# Designing a minibinder for a phosphotransferase IIB subunit

How can a small helical protein grip a surface that mixes polar loops, greasy side chains and charges? Any polar group it buries gives up water and needs a new partner, while nonpolar patches call for a matching shape. That is the problem posed by this target, the lactose/cellobiose-specific IIB subunit of a bacterial phosphotransferase system.

Target sequence: MKKILVACGTGMATSTMISEKIKGILEEKGIDCVINQCILSEIASNASNVDLIVTSMRVDEEYNAPVLLGTAFLTGINEEEATEKLLEILS

Starting binder, 88 residues: DNEDEDAIFKRLIIILKSYRKRIRRLAKKTDDKDRRTELENMIAEARIFIKGLEELRDEDDEDARKPRLRAMKNASRFIDALYKVLAQ

Folding the sequences together gives this model.
């Protein structure tokens, strides 16, 4: 069971877009996951005990979990490269 | 139809630029620091979309059609999210 935090700048609608994409990818690969969503300013308070943080844009802060830049999951551009990185981290 | 898709693609870029400008104006009038930071993050996300769409627009490769259609769908959902912020 992989615990993922998705963080976006434009709120729940856009973090849902990223979350839907990640969930679809992981389900196709047979990886069980739980996805929580927040805005970028709330990452620190929501990042306890997660396996991965996916953000819609670069963040400079360090957290207790690896950070994956997930711009592609929001825009749909270069999804294949971002998918490879996602699966590499969660392997 | 490729010509219809190209016209829609270009229109989405125009709308995104317009909404980004409106969010930027709202952020300048917002005194609350936390809210202003949220609006600035929305501006940054819009810039990411615009840059990505402009790069796909400049790629006139047949292999770019599927990524273009996917980006158009995501841009439309993002525009709806920005519209809701502006309508508040």
């Amino acid at each position: 069971m992989k615990k993922i935090l998705v963080a976006c700048g434009t709120g729940m609608a856009t973090s849902t877009m990223i979350s839907e994409k990640i969930k679809g990818i992981l389900e196709e690969k047979g990886i069980d996951c739980v996805i929580n969503q927040c805005i970028l300013s709330e990452i620190a308070s929501n990042a306890s005990n997660v396996d991965l943080i996916v953000t819609s844009m670069r963040v400079d802060e360090e957290y207790n979990a690896p950070v994956l830049l997930g711009t592609a999951f929001l825009t749909g551009i270069n999804e294949e490269e971002a998918t490879e990185k996602l699966l590499e981290i969660l392997s | 139809d490729n010509e219809d898709e190209d016209a829609i693609f270009k229109r989405l870029i125009i709308i995104l630029k317009s909404y980004r400008k409106r969010i930027r104006r709202l952020a300048k009038k917002t005194d609350d620091k936390d809210r202003r930071t949220e609006l600035e993050n929305m501006i940054a996300e819009a810039r990411i979309f615009i840059k990505g769409l402009e790069e796909l627009r400049d790629e006139d490769d047949e292999d770019a059609r599927k990524p273009r259609l996917r980006a158009m769908k995501n841009a439309s959902r993002f525009i709806d999210a920005l519209y809701k912020v502006l309508a508040q």

All structures and effects on binding here are a prediction model's plausible guesses, not measurements. Each mutant is made from the best design so far, the incumbent, and compared with it. Residues belong to the binder unless assigned to the target.

1. On binder helix 2, F49 rests against target L74 and T75, and L56 against target I77. What do F49L and L56F do to affinity? Prediction: affinity decreases. L49 keeps only target L74, and F56 finds no steady partner. Both replacements are hydrophobic, so shape probably matters as well as greasiness.

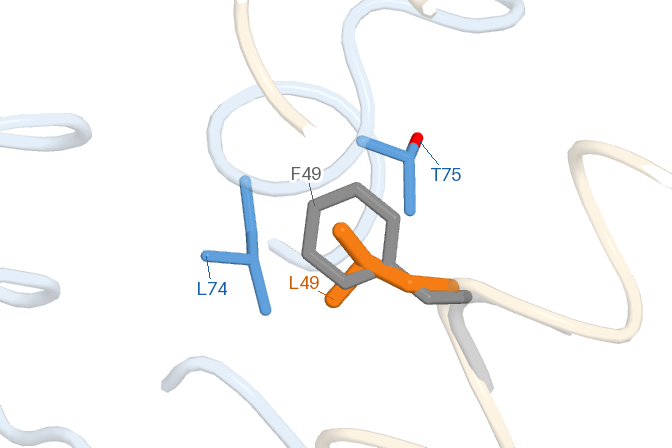
F49L beside target L74 and T75, with the old side chain gray, the new one orange and target residues blue. Here and below, any dashes link polar atoms that lie close in one sampled model; some don't hold up in repeat predictions, and the text doesn't count them.

2. E38 on helix 2 grazes target G9 and I39, while P67 on helix 3 makes no lasting contact. Would binding be better or worse after E38L and P67A? Prediction: neither, it should be similar. Both positions remain peripheral, and the starting design stays the incumbent.

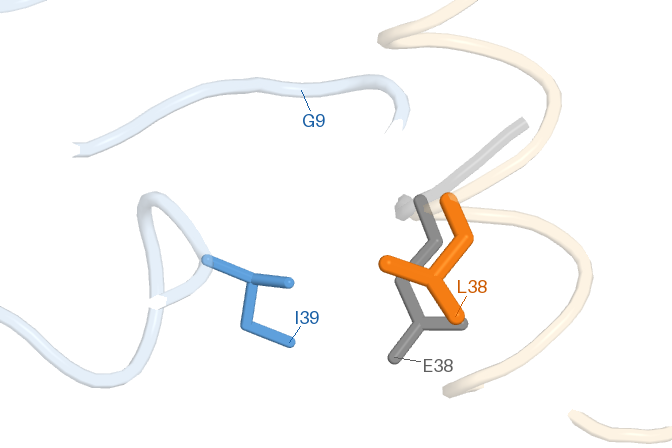
E38L near target G9 and I39.

3. E45 on helix 2 hydrogen-bonds to the backbone of target G9 and T10 and the hydroxyls of target T10 and S56. L53 brushes target I77. Are E45Y and L53W beneficial, detrimental or neutral? Prediction: strongly detrimental. Of those bonds, Y45 keeps only the one to target S56, and A44 loses target M57; W53 stays marginal. Tyrosine likely cannot replace a carboxylate among these hydrogen-bond donors.

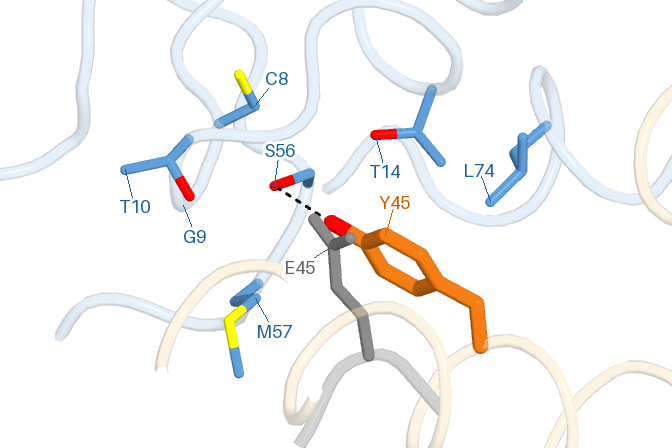
E45Y among target G9, T10, T14 and S56.

4. N41 on helix 2 touches target G9. R77 on helix 3 lies against target M17 and forms a salt bridge with target E20. Would N41A with R77K be a step backward? Prediction: yes, binding worsens. A41 scarcely reaches the target, and K77 keeps the packing but not the bridge. Either loss could be responsible.

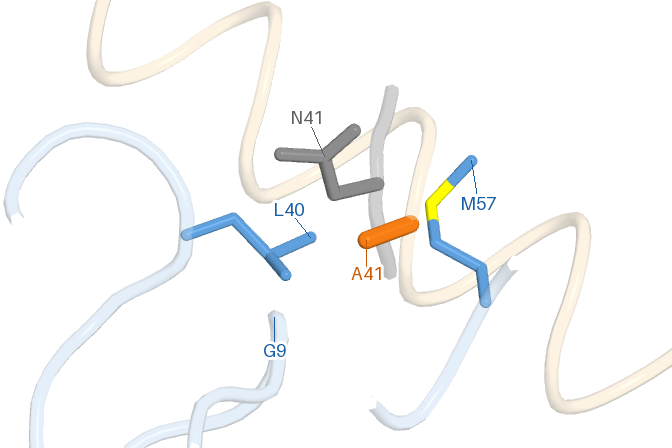
N41A near target G9, L40 and M57.

5. M42 meets target T10, E45 holds its hydrogen-bond network, A71 meets target I77, and F78 meets target T14. Which binds more tightly, the incumbent or a mutant with M42L, E45N, A71R and F78I? Prediction: the incumbent, by far. The mutant cannot be placed reliably. Losing the carboxylate is a plausible cause, though any of these mutations may contribute.

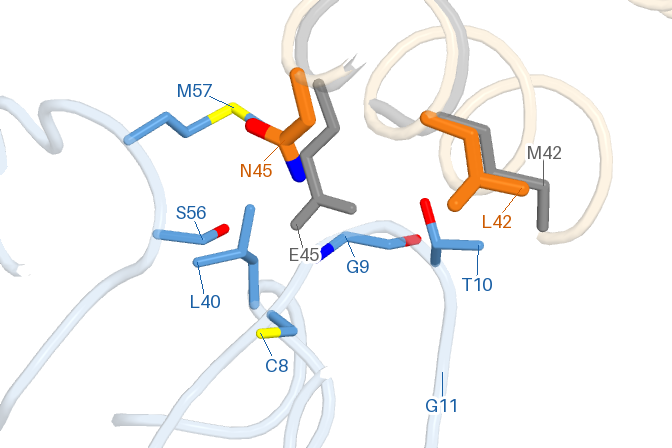
E45N and M42L, overlaid on the earlier pose, near target G9, T10 and S56.

6. M42 contacts target T10, and R77 pairs with target E20. How do M42F and R77D affect affinity? Prediction: affinity falls sharply. F42 still touches target T10, but the salt bridge disappears, and A44 and E45 lose target M57. Aspartate may repel the target glutamate, and the bulkier F42 may disturb its neighbours.

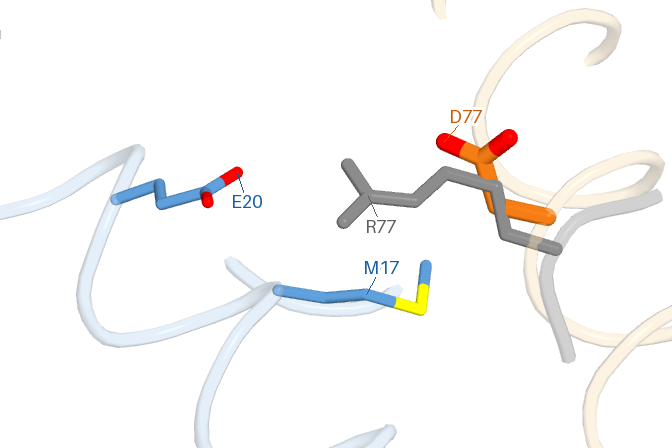
R77D beside target M17 and E20.

7. On helix 3, R70 forms salt bridges with target E79 and E80, N74 bonds to the backbone of target L74 and T75, and F78 touches target T14. E38 is peripheral. Is binding better or worse after E38L, R70K, N74I and F78H? Prediction: much worse. No trustworthy pose emerges. Isoleucine's inability to make asparagine's side-chain hydrogen bonds is one possible reason.

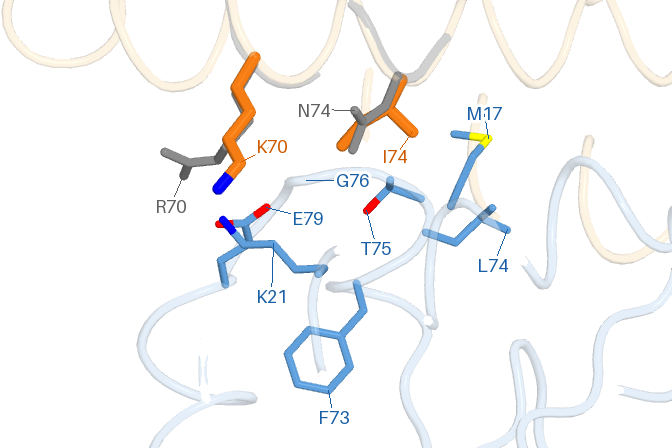
N74I and R70K, overlaid on the earlier pose, near target L74, T75 and E79.

8. N41 touches target G9, while R70 bonds to the backbone of target G76 besides making its salt bridges. Which label fits N41D with R70T: beneficial, detrimental or neutral? Prediction: beneficial. This mutant becomes the incumbent. D41 adds contact with target L40, and T70 simply rests on target G76. The lost bridges seem dispensable, perhaps because water competes for them, but neither mutation can be credited alone.

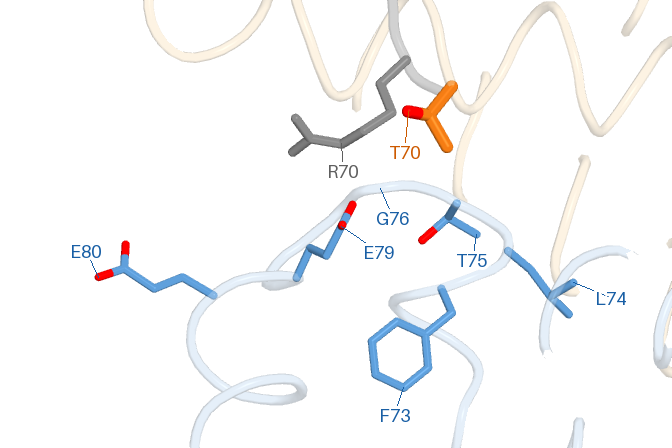
R70T beside target G76, E79 and E80.

9. D41 touches target G9 and L40, F49 now meets target T14 and L74, L56 meets target I77, and R77 pairs with target E20. Would D41F, F49L, L56Y and R77W be a step backward? Prediction: yes, a large one. The binding mode becomes uncertain. The new aromatic rings may crowd the interface, and tryptophan cannot form the salt bridge.

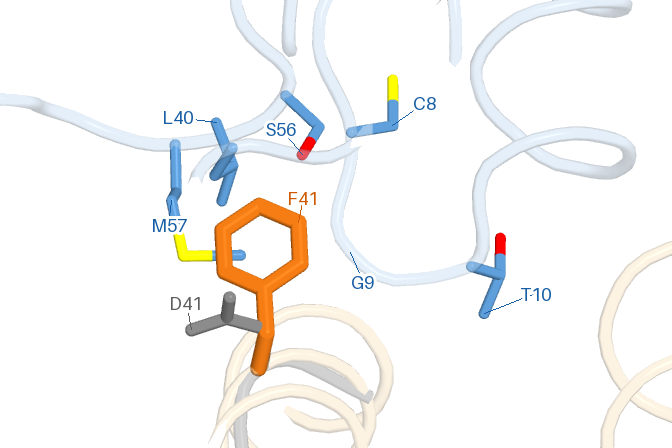
D41F, overlaid on the earlier pose, near target G9, L40 and M57.

10. D41, F49 and R77 have those same partners, and E55 on helix 2 leans on target I77. Which binds more tightly, the incumbent or a mutant with D41L, F49R, E55D and R77K? Prediction: the incumbent, by a wide margin. Without a dependable pose the cause is unclear, though burying a charge in place of F49 is probably costly.

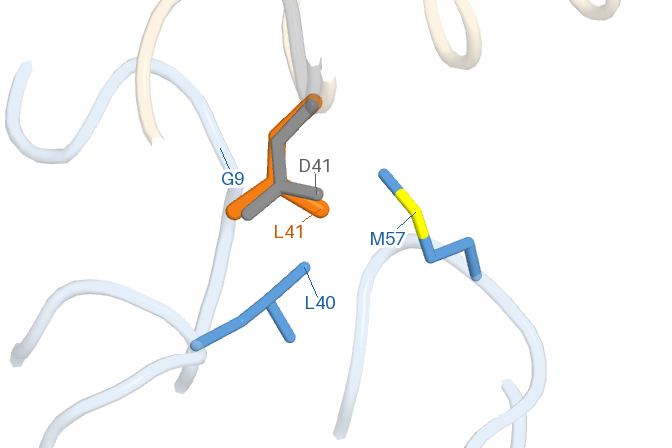
D41L, overlaid on the earlier pose, near target G9, L40 and M57.

11. M42 lies against target T10, A71 now only skims target L74 and T75, and D63 and V85 lack steady contacts. What do M42S, D63G, A71I and V85I do to affinity? Prediction: affinity increases. All four mutations carry forward. S42 hydrogen-bonds to target T10 and the backbone of target G9, while I71 packs against target T75. G63 stays clear, and I85 grazes target T10. Better polar pairing and fuller packing may both help, but their shares are unknown.

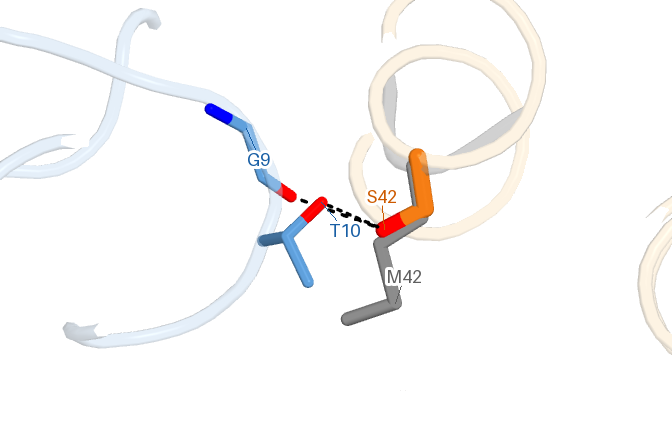
M42S beside target G9 and T10.

12. E55 contacts target I77, and A81 on helix 3 hardly reaches target T10 and A13. Would binding be better or worse after E55I and A81V? Prediction: about the same. I55 keeps target I77 and V81 settles against target A13, while E38 loses its contact with target I39. These shifts may cancel, and the incumbent stays.

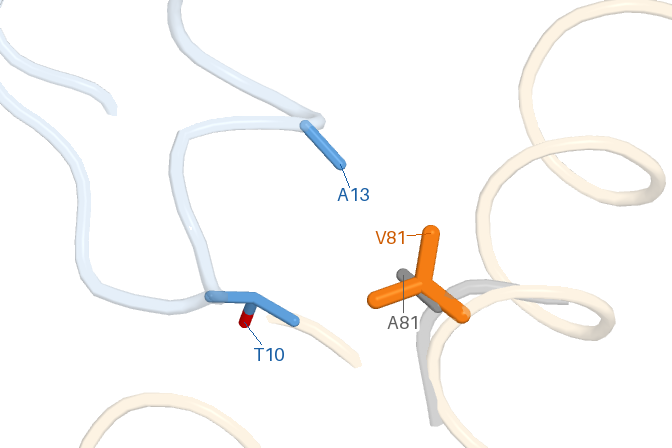
A81V near target T10 and A13.

13. G52 on helix 2 brushes target I77. N74 touches target M17 and bonds to the backbone of target L74. Are G52S and N74I beneficial, detrimental or neutral? Prediction: highly detrimental. S52 meets target T75, and I74 touches target L74 without the hydrogen bond. E55 loses target I77, and F78 loses target T14. The missing amide or added bulk at 52 may unseat the helices.

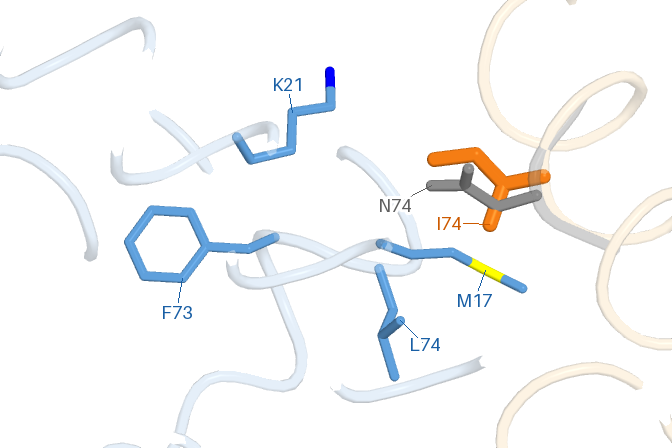
N74I near target M17, F73 and L74.

14. F49 sits against target T14 and L74, and E55 against target I77. Would F49Y with E55K be a step backward? Prediction: yes, binding worsens greatly. Y49 gains a hydrogen bond to target T14, but F78 loses that residue; K55 retains target I77. The new hydroxyl may disrupt packing, although the charge reversal could also matter.

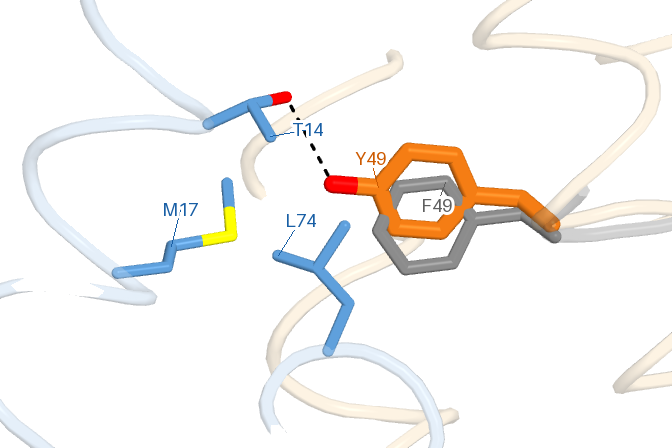
F49Y beside target T14, M17 and L74.

15. E38 touches target I39, and the hydrogen bonds of E45 now include target T14. Which binds more tightly, the incumbent or a mutant with E38K and E45R? Prediction: the incumbent, by far. No convincing complex forms in the model. Arginine, long and itself a donor, probably suits this donor-rich site poorly.

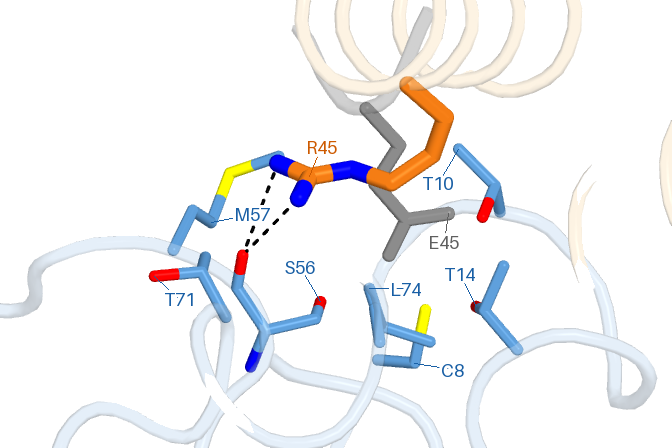
E45R among target T10, T14, S56 and M57.

16. F49 meets target T14 and L74, G52 skims target I77, I71 meets target T75, and N74 bonds to the backbone of target L74. How do F49Y, G52M, I71S and N74L affect affinity? Prediction: affinity drops steeply. The pose is too uncertain to interpret, but altered packing and the lost amide are both candidates.

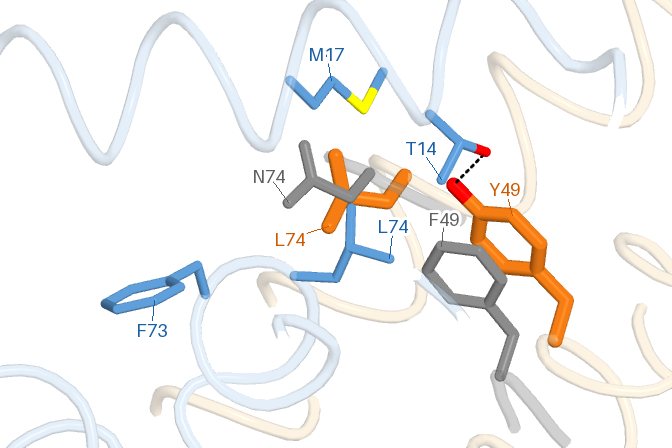
N74L and F49Y near target T14, M17 and L74.

17. E45 bonds to target G9, T10, T14 and S56, while L82 on helix 3 grazes target T10. Is binding better or worse after E45F and L82V? Prediction: far worse. F45 packs against target T14, S56, M57 and L74 without hydrogen bonds, and V82 has no steady contact. As with tyrosine, packing appears unable to replace the glutamate's network.

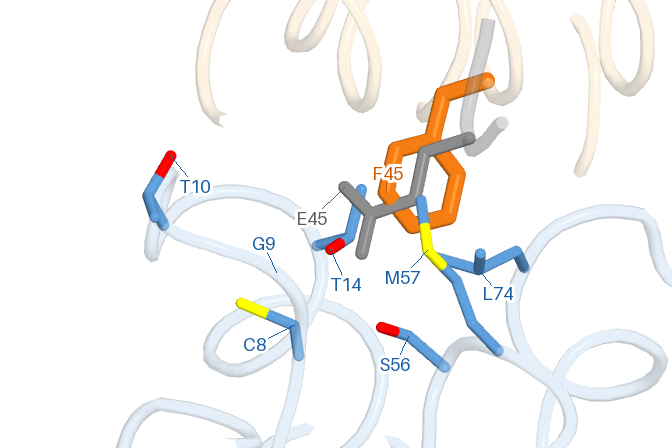
E45F among target T14, S56, M57 and L74.

18. S42 bonds to target G9 and T10, K66 sits near the like-charged target K21, N74 contacts target M17 and L74, and F78 covers target T10 and T14. Are S42F, K66S, N74S and F78M beneficial, detrimental or neutral? Prediction: severely detrimental. F42 trades hydrogen bonds for contact with target G11, S74 keeps the backbone bond but loses target M17, and M78 makes only glancing contact. These losses probably outweigh any relief of repulsion by S66.

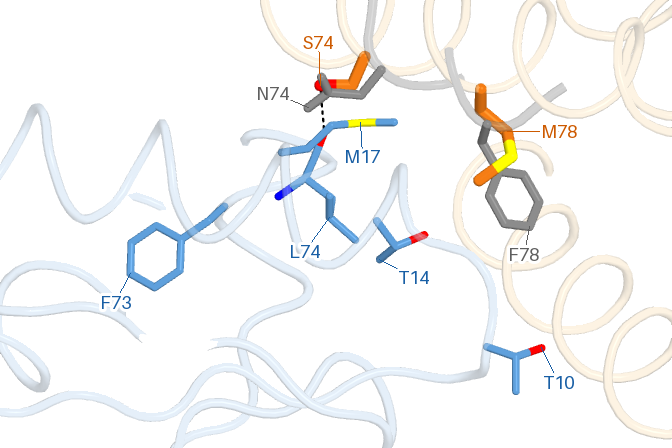
N74S and F78M near target T10, T14, M17 and L74.

The best design overall is mutant 11, which carries N41D, M42S, D63G, R70T, A71I and V85I. It is predicted to bind far better than the start, with a confidently modelled interface.

Final binder: DNEDEDAIFKRLIIILKSYRKRIRRLAKKTDDKDRRTELEDSIAEARIFIKGLEELRDEDDEGARKPRLTIMKNASRFIDALYKILAQ

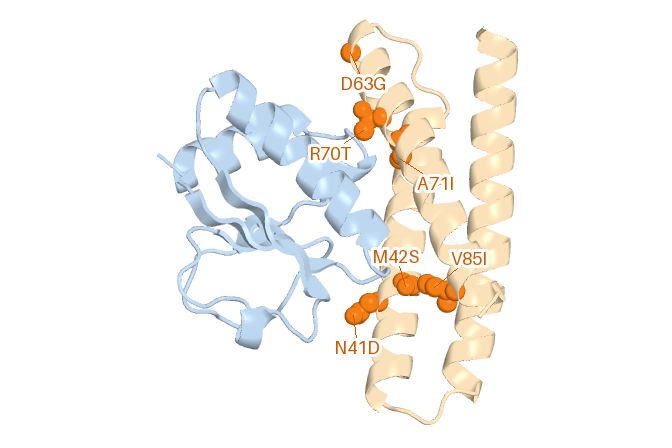
The final complex, with the target pale blue, the binder pale orange and side chains that differ from the start as orange spheres.

What does this target want from a binder? The predictions favor glutamate at binder position 45, hydrogen-bonding to target G9, T10, T14 and S56. Every mutant that replaces it fares far worse, although each carries other mutations too. Nearby they favor small polar residues, aspartate at 41 and serine at 42. On helix 3 they favor asparagine at 74, which combines a bond to the target backbone with packing against target M17, and arginine at 77 to reach target E20.

Around these polar contacts, the predictions favor well-fitted hydrophobic side chains: phenylalanines at 49 and 78 against target T14, leucine at 56 against target I77, and isoleucine at 71 against target T75. A44 and I48 meet target M57 and T71 but are untested. Threonine appears sufficient at 70, and positions 38, 55, 67 and 81 tolerate some change. The predictions argue against aromatic rings at 41, 42 or 45, polar groups at 49, an acid facing target E20, and trading hydrogen bonds to the target's G9, T10 or L74 backbone for hydrophobic bulk.